Student: The target is an HTH araC/xylS-type domain-containing protein from Actinomycetes, with this sequence: MGHLPARRPAALDRLAERAGLSSRSLARRFTEQLGTSPGKWLLRQRLDAARVMLEQTDLPVETIATRVGLTSAVNLRRRFRAYLGTTPGAYRRTFGQP

The starting design is an 88-residue minibinder: PTREQREDARILKALIELSLESIEEYKRARESGRVSEEEVRELREEARFYIRLTRIQAGHVLEANGNPPELAEEFERIGDDLERRLNA

The two are predicted to dock like this:
């Protein structure tokens, strides 16, 4: 999410400015509401979607990464491993349809 | 309304505004032909980020007000409309 064009502020910074809050205050409020930061929460939602696609489709990991809103298969593999403790390929071998 | 409730409403309003603005920015970039496919994708993802935060914040505001059915329906319509605009 923080990989937007260099000339623009991060999405949460823009929100804080528009809402009249510091970026720290905004992040704290969302963390209190969600139990995690908004960026981390969104990442989990994308990784859950990727997990479902690995189970239900034959789509290449690269295509899944694009469809769930991650930048690359490399990024998806790294984050998926951190989230579920295994790689997308290994996960698919275990829980996917033949 | 409490100070916290007024602040929560300001955050929700800001999210709706930024959702609409980022959707328009994405569409202009997509249609201009002068912005890379990667930048167009990034703009779309920013719009999706604001829309999802809008639904989260709307849920918070709704719960804080005791979940009135009319407000729940209004917030659902707002989120659905933003999604529709993004996908148009």
């Amino acid at each position: 999410m923080g990989h937007l064009p260099a000339r623009r502020p991060a999405a949460l910074d823009r929100l804080a400015e528009r809402a009249g809050l510091s970026s720290r205050s905004l992040a704290r409020r969302f963390t209190e509401q969600l139990g995690t930061s908004p960026g981390k929460w969104l990442l989990r939602q994308r990784l859950d979607a990727a997990r479902v696609m690995l189970e239900q489709t034959d789509l290449p990991v690269e295509t899944i990464a694009t469809r769930v809103g991650l930048t690359s298969a490399v990024n998806l593999r790294r984050r998926f491993r951190a989230y579920l403790g295994t790689t997308p390929g290994a996960y698919r071998r275990t829980f996917g349809q033949p | 309304p409490t100070r916290e409730q007024r602040e929560d409403a300001r955050i929700l309003k800001a999210l709706i505004e930024l959702s609409l603005e980022s959707i328009e920015e994405y569409k202009r970039a997509r249609e201009s032909g002068r912005v890379s496919e990667e930048e167009v994708r990034e703009l779309r993802e920013e719009a999706r980020f604001y829309i999802r935060l809008t639904r989260i914040q709307a849920g918070h505001v709704l719960e804080a007000n005791g979940n009135p059915p009319e407000l729940a329906e209004e917030f659902e319509r707002i989120g659905d409309d933003l999604e529709r605009r993004l996908n148009a």

Where do they meet?

Tutor: Binder helix 1 lies against target L15, A19, L21, L26 and F30, with acidic side chains reaching target R18 and R29. Helix 2 meets target A11, Q33, L34, W41 and L42. All structures and binding effects here are model predictions, so experiments might show otherwise.

Student: Each step is compared with the best design so far, the parent sequence. What does E7F/R10A/E17A/R52K do?

Tutor: It is predicted to impair binding severely, and no reliable pose emerges. In the parent, E7 and E17 form salt bridges with target R29 and R18, R10 hydrogen-bonds to the target's A19 backbone, and R52 rests on target L42. Losing both bridges may be costly, but no replacement is isolated.

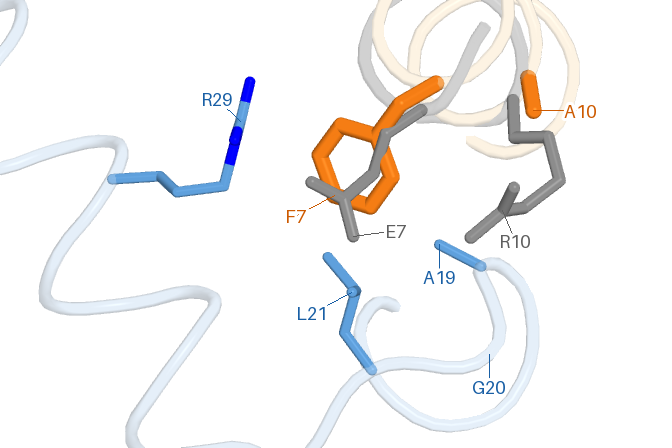
E7F and R10A overlaid on the parent's pose near target A19, L21 and R29, with old side chains gray, new ones orange and target residues blue. Only one of the repeated predictions is pictured each time, with dashes for its possible hydrogen bonds; the description keeps to bonds found in a majority of the models.

Student: What about Q57K/H60F, on helix 2?

Tutor: Predicted binding is improved, and both are carried forward. Q57 only grazes the target, whereas K57 packs against target F30 and hydrogen-bonds to Q33, despite the like charge of nearby target R29. F60 gives up histidine's hydrogen bond to Q33 but covers both Q33 and L34, plausibly burying more nonpolar surface.

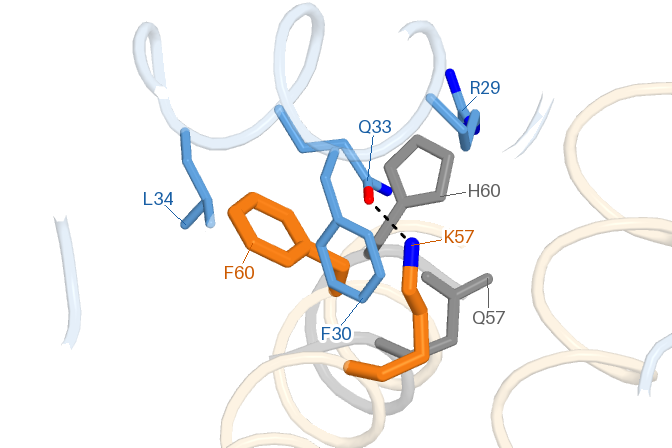
Q57K and H60F beside target R29, F30, Q33 and L34.

Student: And E7Q/K57R on that new parent?

Tutor: The predicted effect is negative. Q7 still lies against target L21, and R57 keeps lysine's partners. Binder E42 loses contact with target H3 and L4, but the contacts offer no clear explanation.

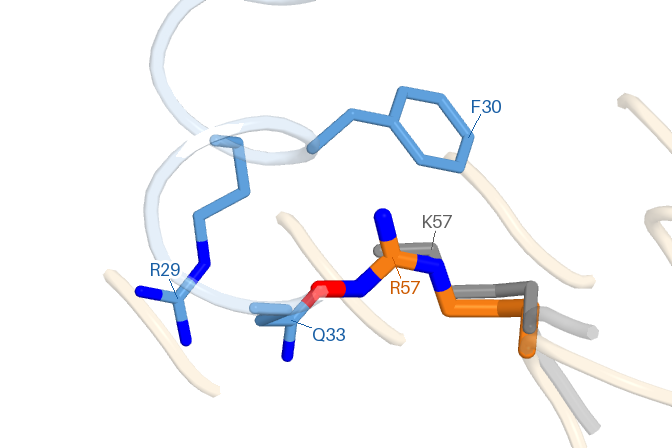
K57R near target R29, F30 and Q33.

Student: How does A14V/E38Q/L43M fare?

Tutor: Predicted binding is essentially unchanged, so the parent stays. V14 adds target L15 to alanine's contacts with R18 and A19, while binder I11 loses target F30. Positions 38 and 43 have little or no contact either way.

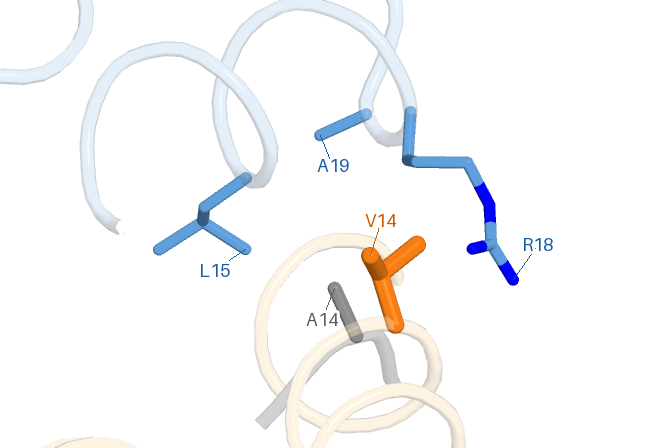
A14V beside target L15, R18 and A19.

Student: Does Q5A/E42R matter?

Tutor: The predicted effect is neutral. Position 5 has no lasting contact before or after. R42 abandons glutamate's packing against target H3 and L4, suggesting that this contact contributes little.

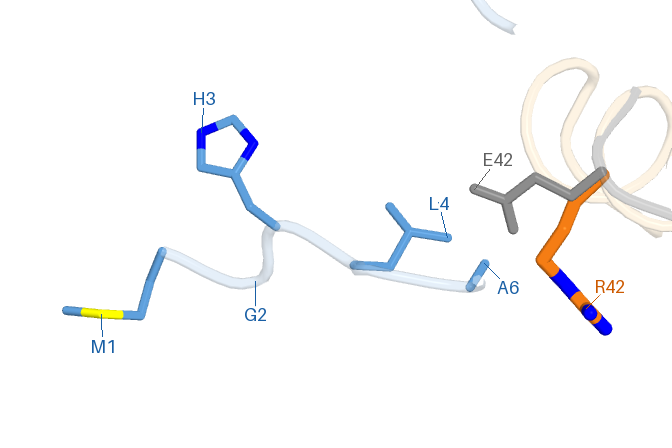
E42R near target H3, L4 and A6.

Student: What happens with E7Q/L18M/E42Q?

Tutor: Predicted binding stays about level. M18, flexible and nonpolar, covers the same target R14, L15 and R18 as leucine. Q7 keeps target L21, and Q42 just brushes target P5. Since E7Q is tolerated here, K57R becomes the likelier cause of the earlier E7Q/K57R decline.

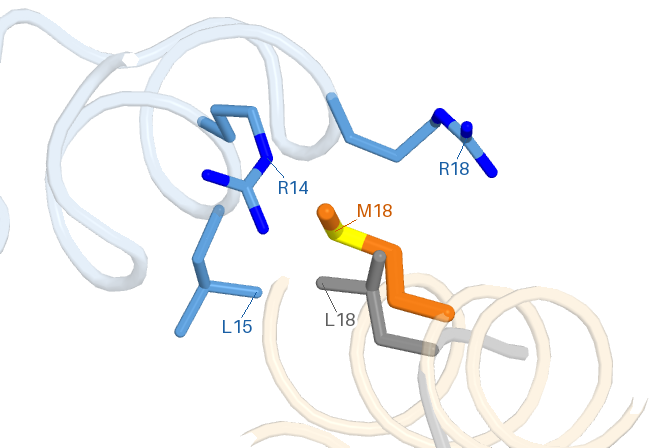
L18M against target R14, L15 and R18.

Student: And E21R/E45T?

Tutor: This is predicted to weaken binding greatly, leaving no dependable pose. Parent E21 pairs with target R18, and E45 pairs with target R46 while touching G69. Both salt bridges become impossible, and an arginine facing target R18 would probably be repelled.

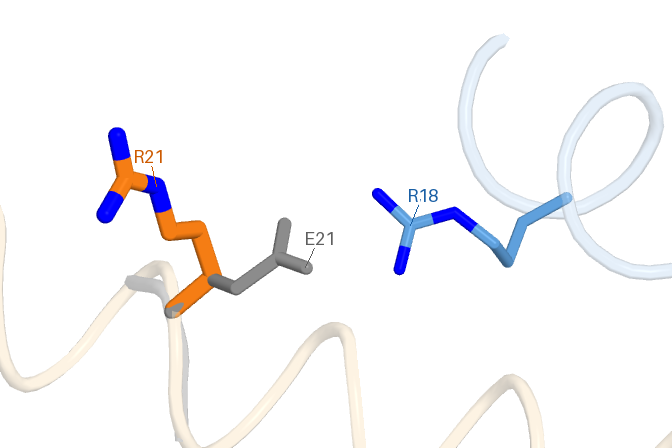
E21R overlaid on the parent's pose beside target R18.

Student: What does R10E/E25G do?

Tutor: It makes little difference to predicted binding. E10 loses arginine's hydrogen bond to the target's A19 backbone, so that bond seems dispensable. G25 gives up only a glancing contact with target R14, while binder Y50 gains a hydrogen bond there.

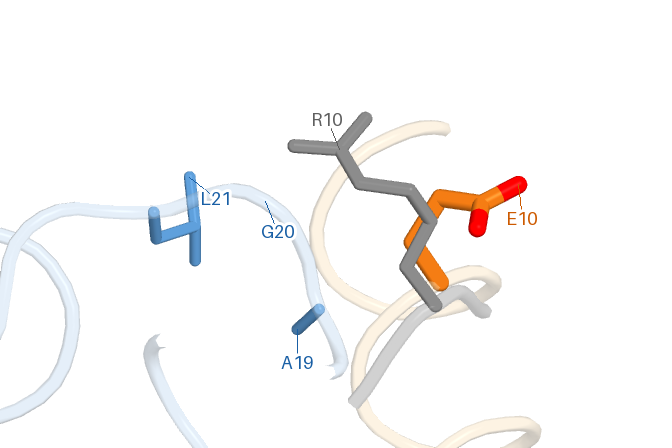
R10E near target A19, G20 and L21.

Student: How about R41H/F60N?

Tutor: Predicted binding is reduced. H41 gains packing against target R67, but N60 retains only target Q33 and lets go of L34. A small polar side chain probably covers that patch less well than phenylalanine, though the pair is not separated.

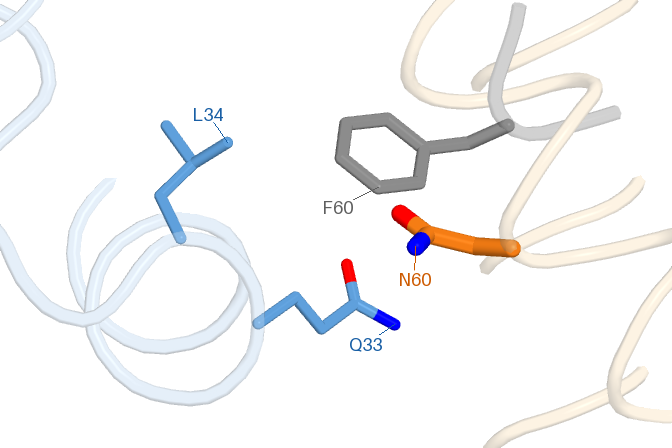
F60N beside target Q33 and L34.

Student: And R10L/E38P?

Tutor: Predicted binding is about the same. L10 only skims target A19, again without the hydrogen bond, and position 38 remains clear of the target. The parent stays.

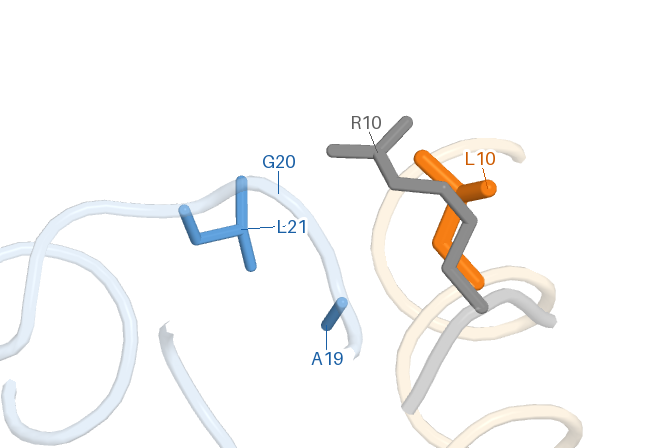
R10L near target A19, G20 and L21.

Student: What comes of R10I/I11W/K57N?

Tutor: It is predicted to diminish binding sharply, and the binder docks differently. Parent I11 nestles among target L15, L21, L26 and F30, whereas W11 meets target P9, A11, F30 and W41. I10 moves to target L42, Q45 and R46, and N57 loses target F30 and Q33. Tryptophan may be too bulky for the original pocket, but it is not tested alone.

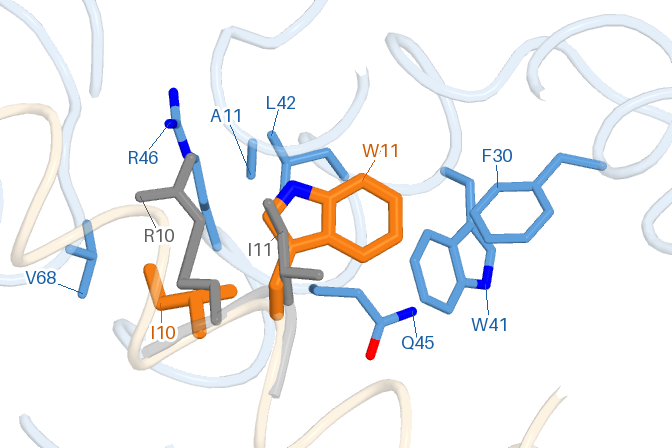
I11W and R10I, with the old binder overlaid on the new pose, near target A11, F30, W41 and L42.

Student: What about D8E/L18Y/Y50I/I56A?

Tutor: These are predicted to impair binding. E8 preserves the bonds to target R29 and Q33, and A56 still touches target W41. However, Y18 trades target L15 and R18 for A11, and I50 cannot make tyrosine's hydrogen bond to the target's A11 backbone. Either loss could contribute.

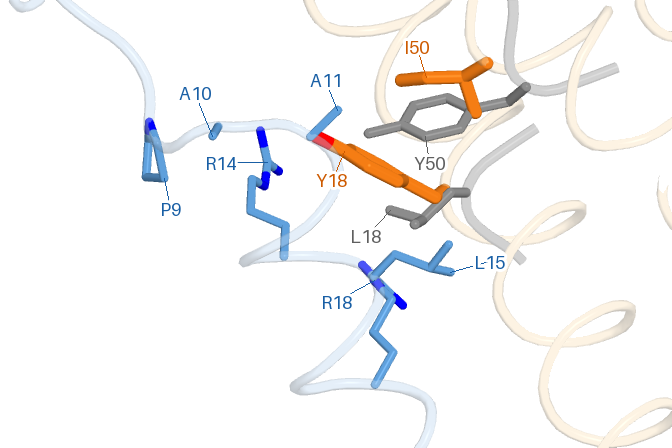
L18Y and Y50I near target A11, R14, L15 and R18.

Student: And E17T/L43F/R48L/F49H?

Tutor: The predicted effect is strongly negative, with no trustworthy pose. T17 cannot keep the salt bridge to target R18, and histidine is more polar than F49, which sits on target A11, L12 and L42. Parent L43 and R48 hardly reach the target, making the other two positions likelier causes.

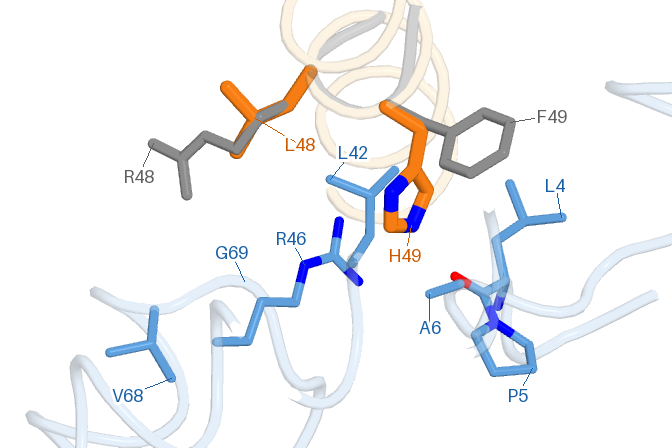
F49H and R48L overlaid on the parent's pose near target L4, L42 and R46.

Student: How does E7D/E45A/Y50H/K57R turn out?

Tutor: Predicted binding is greatly reduced, and the pose is again uncertain. A45 cannot bridge to target R46, and the other replacements alter side chains touching target L21, A11, F30 and Q33. The blame cannot be apportioned.

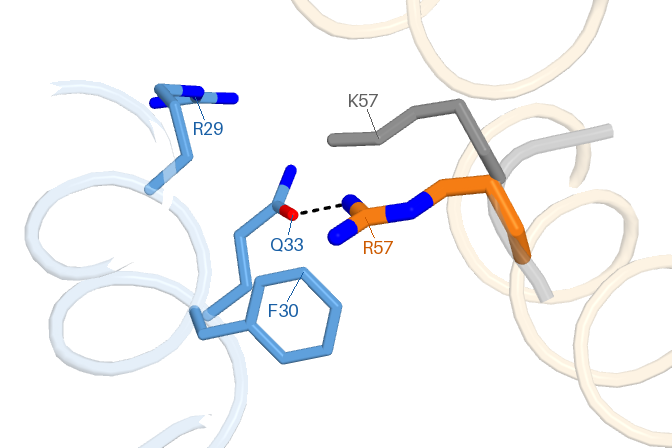
K57R near target R29, F30 and Q33.

Student: What does L15A/R41E/E42R do?

Tutor: It is predicted to boost binding and becomes the parent sequence. The pose shifts, with A15 now only brushing the target's L15, where leucine packs against it. E41 gains contact with target R67, R42 leaves target H3 and L4 to graze T66 and R67, and binder E45 reaches target M53. A smaller residue 15 may permit the shift, and an acid should suit R67, but neither is isolated.

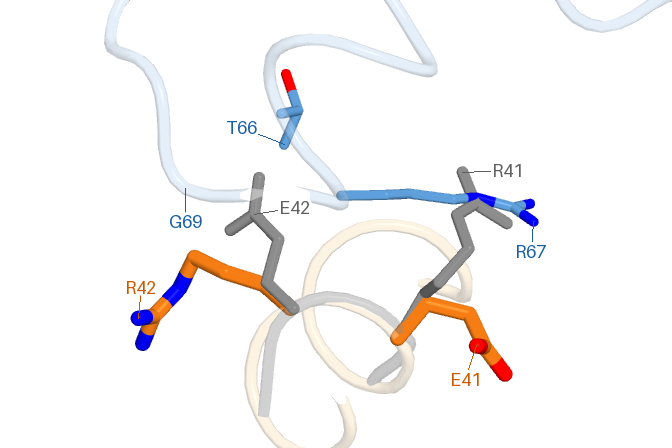
E42R and R41E, with the old binder overlaid on the new pose, near target T66, R67 and G69.

Student: And Q5A/F49L from there?

Tutor: Predicted binding is reduced by a large margin. Position 5 stays out of contact. F49 spans target A11, W41 and L42, while L49 keeps only L42. Binder E45 also loses target M53, and binder Y50 its hydrogen bond to target R14. The thinner packing in this model may contribute.

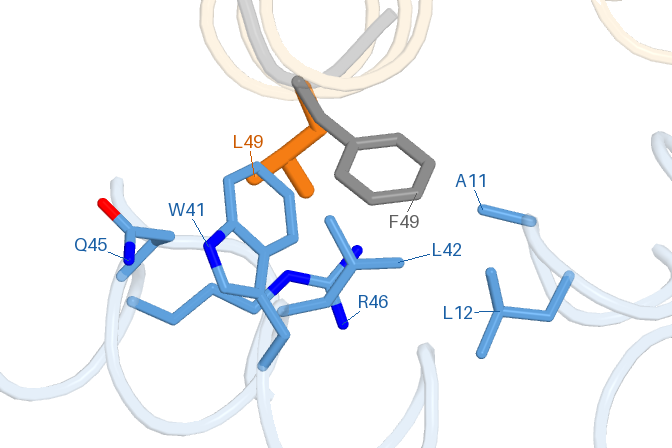
F49L near target A11, W41 and L42.

Student: What about F49L/F60H?

Tutor: That pair is predicted to weaken binding. L49 here touches target W41, L42 and Q45, and binder Y50 again loses its bond to target R14. H60 keeps target Q33 and L34 and adds a hydrogen bond to Q33, so contacts alone don't explain the decline.

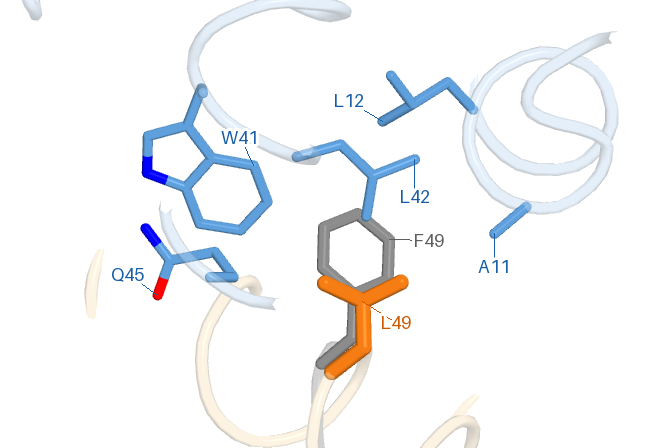
F49L among target A11, W41, L42 and Q45.

Student: And Q5A/R28E/F49L/E74R?

Tutor: The predicted effect is positive, and all four are kept. L49 packs against target W41, L42 and Q45, though Y50's bond to target R14 is lost once more. Binder positions 5, 28 and 74 make no stable contact. Only R28E/E74R separates this from Q5A/F49L, so that pair makes the difference, for reasons the contacts don't reveal. Leucine at 49 evidently depends on its context.

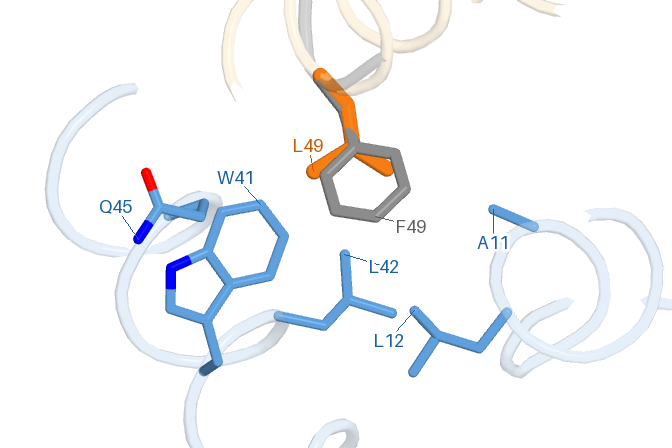
F49L beside target W41, L42 and Q45.

Student: What happens with A15V/E38S?

Tutor: This is predicted to strengthen binding, and both are carried forward. V15, like alanine, only grazes the target's L15. S38 exchanges glutamate's packing on target T66 for light contact with T63, T66 and R67. A smaller side chain may fit that edge better, but the contacts don't settle it.

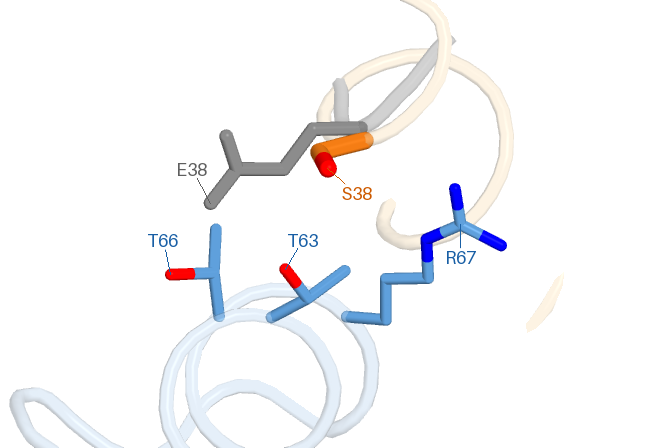
E38S near target T63, T66 and R67.

Student: Which design is best overall?

Tutor: That one, with a confidently modelled interface and predicted binding far better than at the start. It carries Q5A/L15V/R28E/E38S/R41E/E42R/F49L/Q57K/H60F/E74R: PTREAREDARILKAVIELSLESIEEYKEARESGRVSESEVERLREEARLYIRLTRIKAGFVLEANGNPPELAERFERIGDDLERRLNA

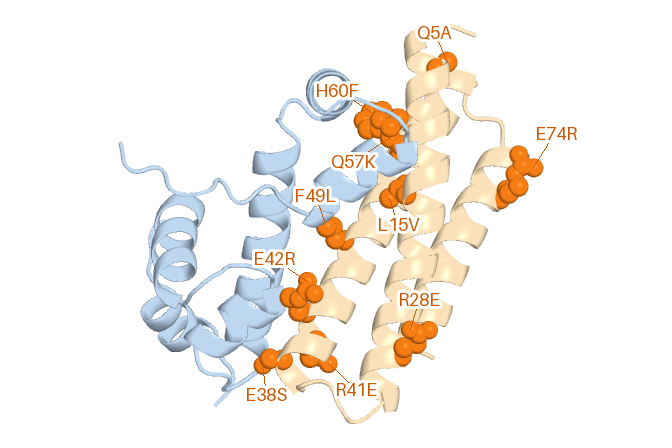
The final complex, with the target pale blue, the binder pale orange and side chains that differ from the start as orange spheres.

Student: So what does this target want from a binder?

Tutor: The predictions favor a nonpolar core bordered by acids. On binder helix 1, I11 fits among target L15, L21 and L26, and leucine or methionine at 18 covers target L15. Binder D8 pairs with target R29, E17 and E21 with target R18, and E46 with target R14.

On helix 2, they favor Y50 against target A11, a nonpolar residue 49 and L53 near target W41, lysine at 57 bonding to target Q33, and phenylalanine at 60 over target Q33 and L34. The best design also has E41 and E45 beside target R67 and M53, and smaller residues at 15 and 38. Binder position 10 tolerates varied side chains.

They disfavor designs that remove the acids at binder 17, 21 or 45, put bulky aromatics at 11 or 18, or place polar residues at 60. These replacements all come in combinations, so each warning is an inference.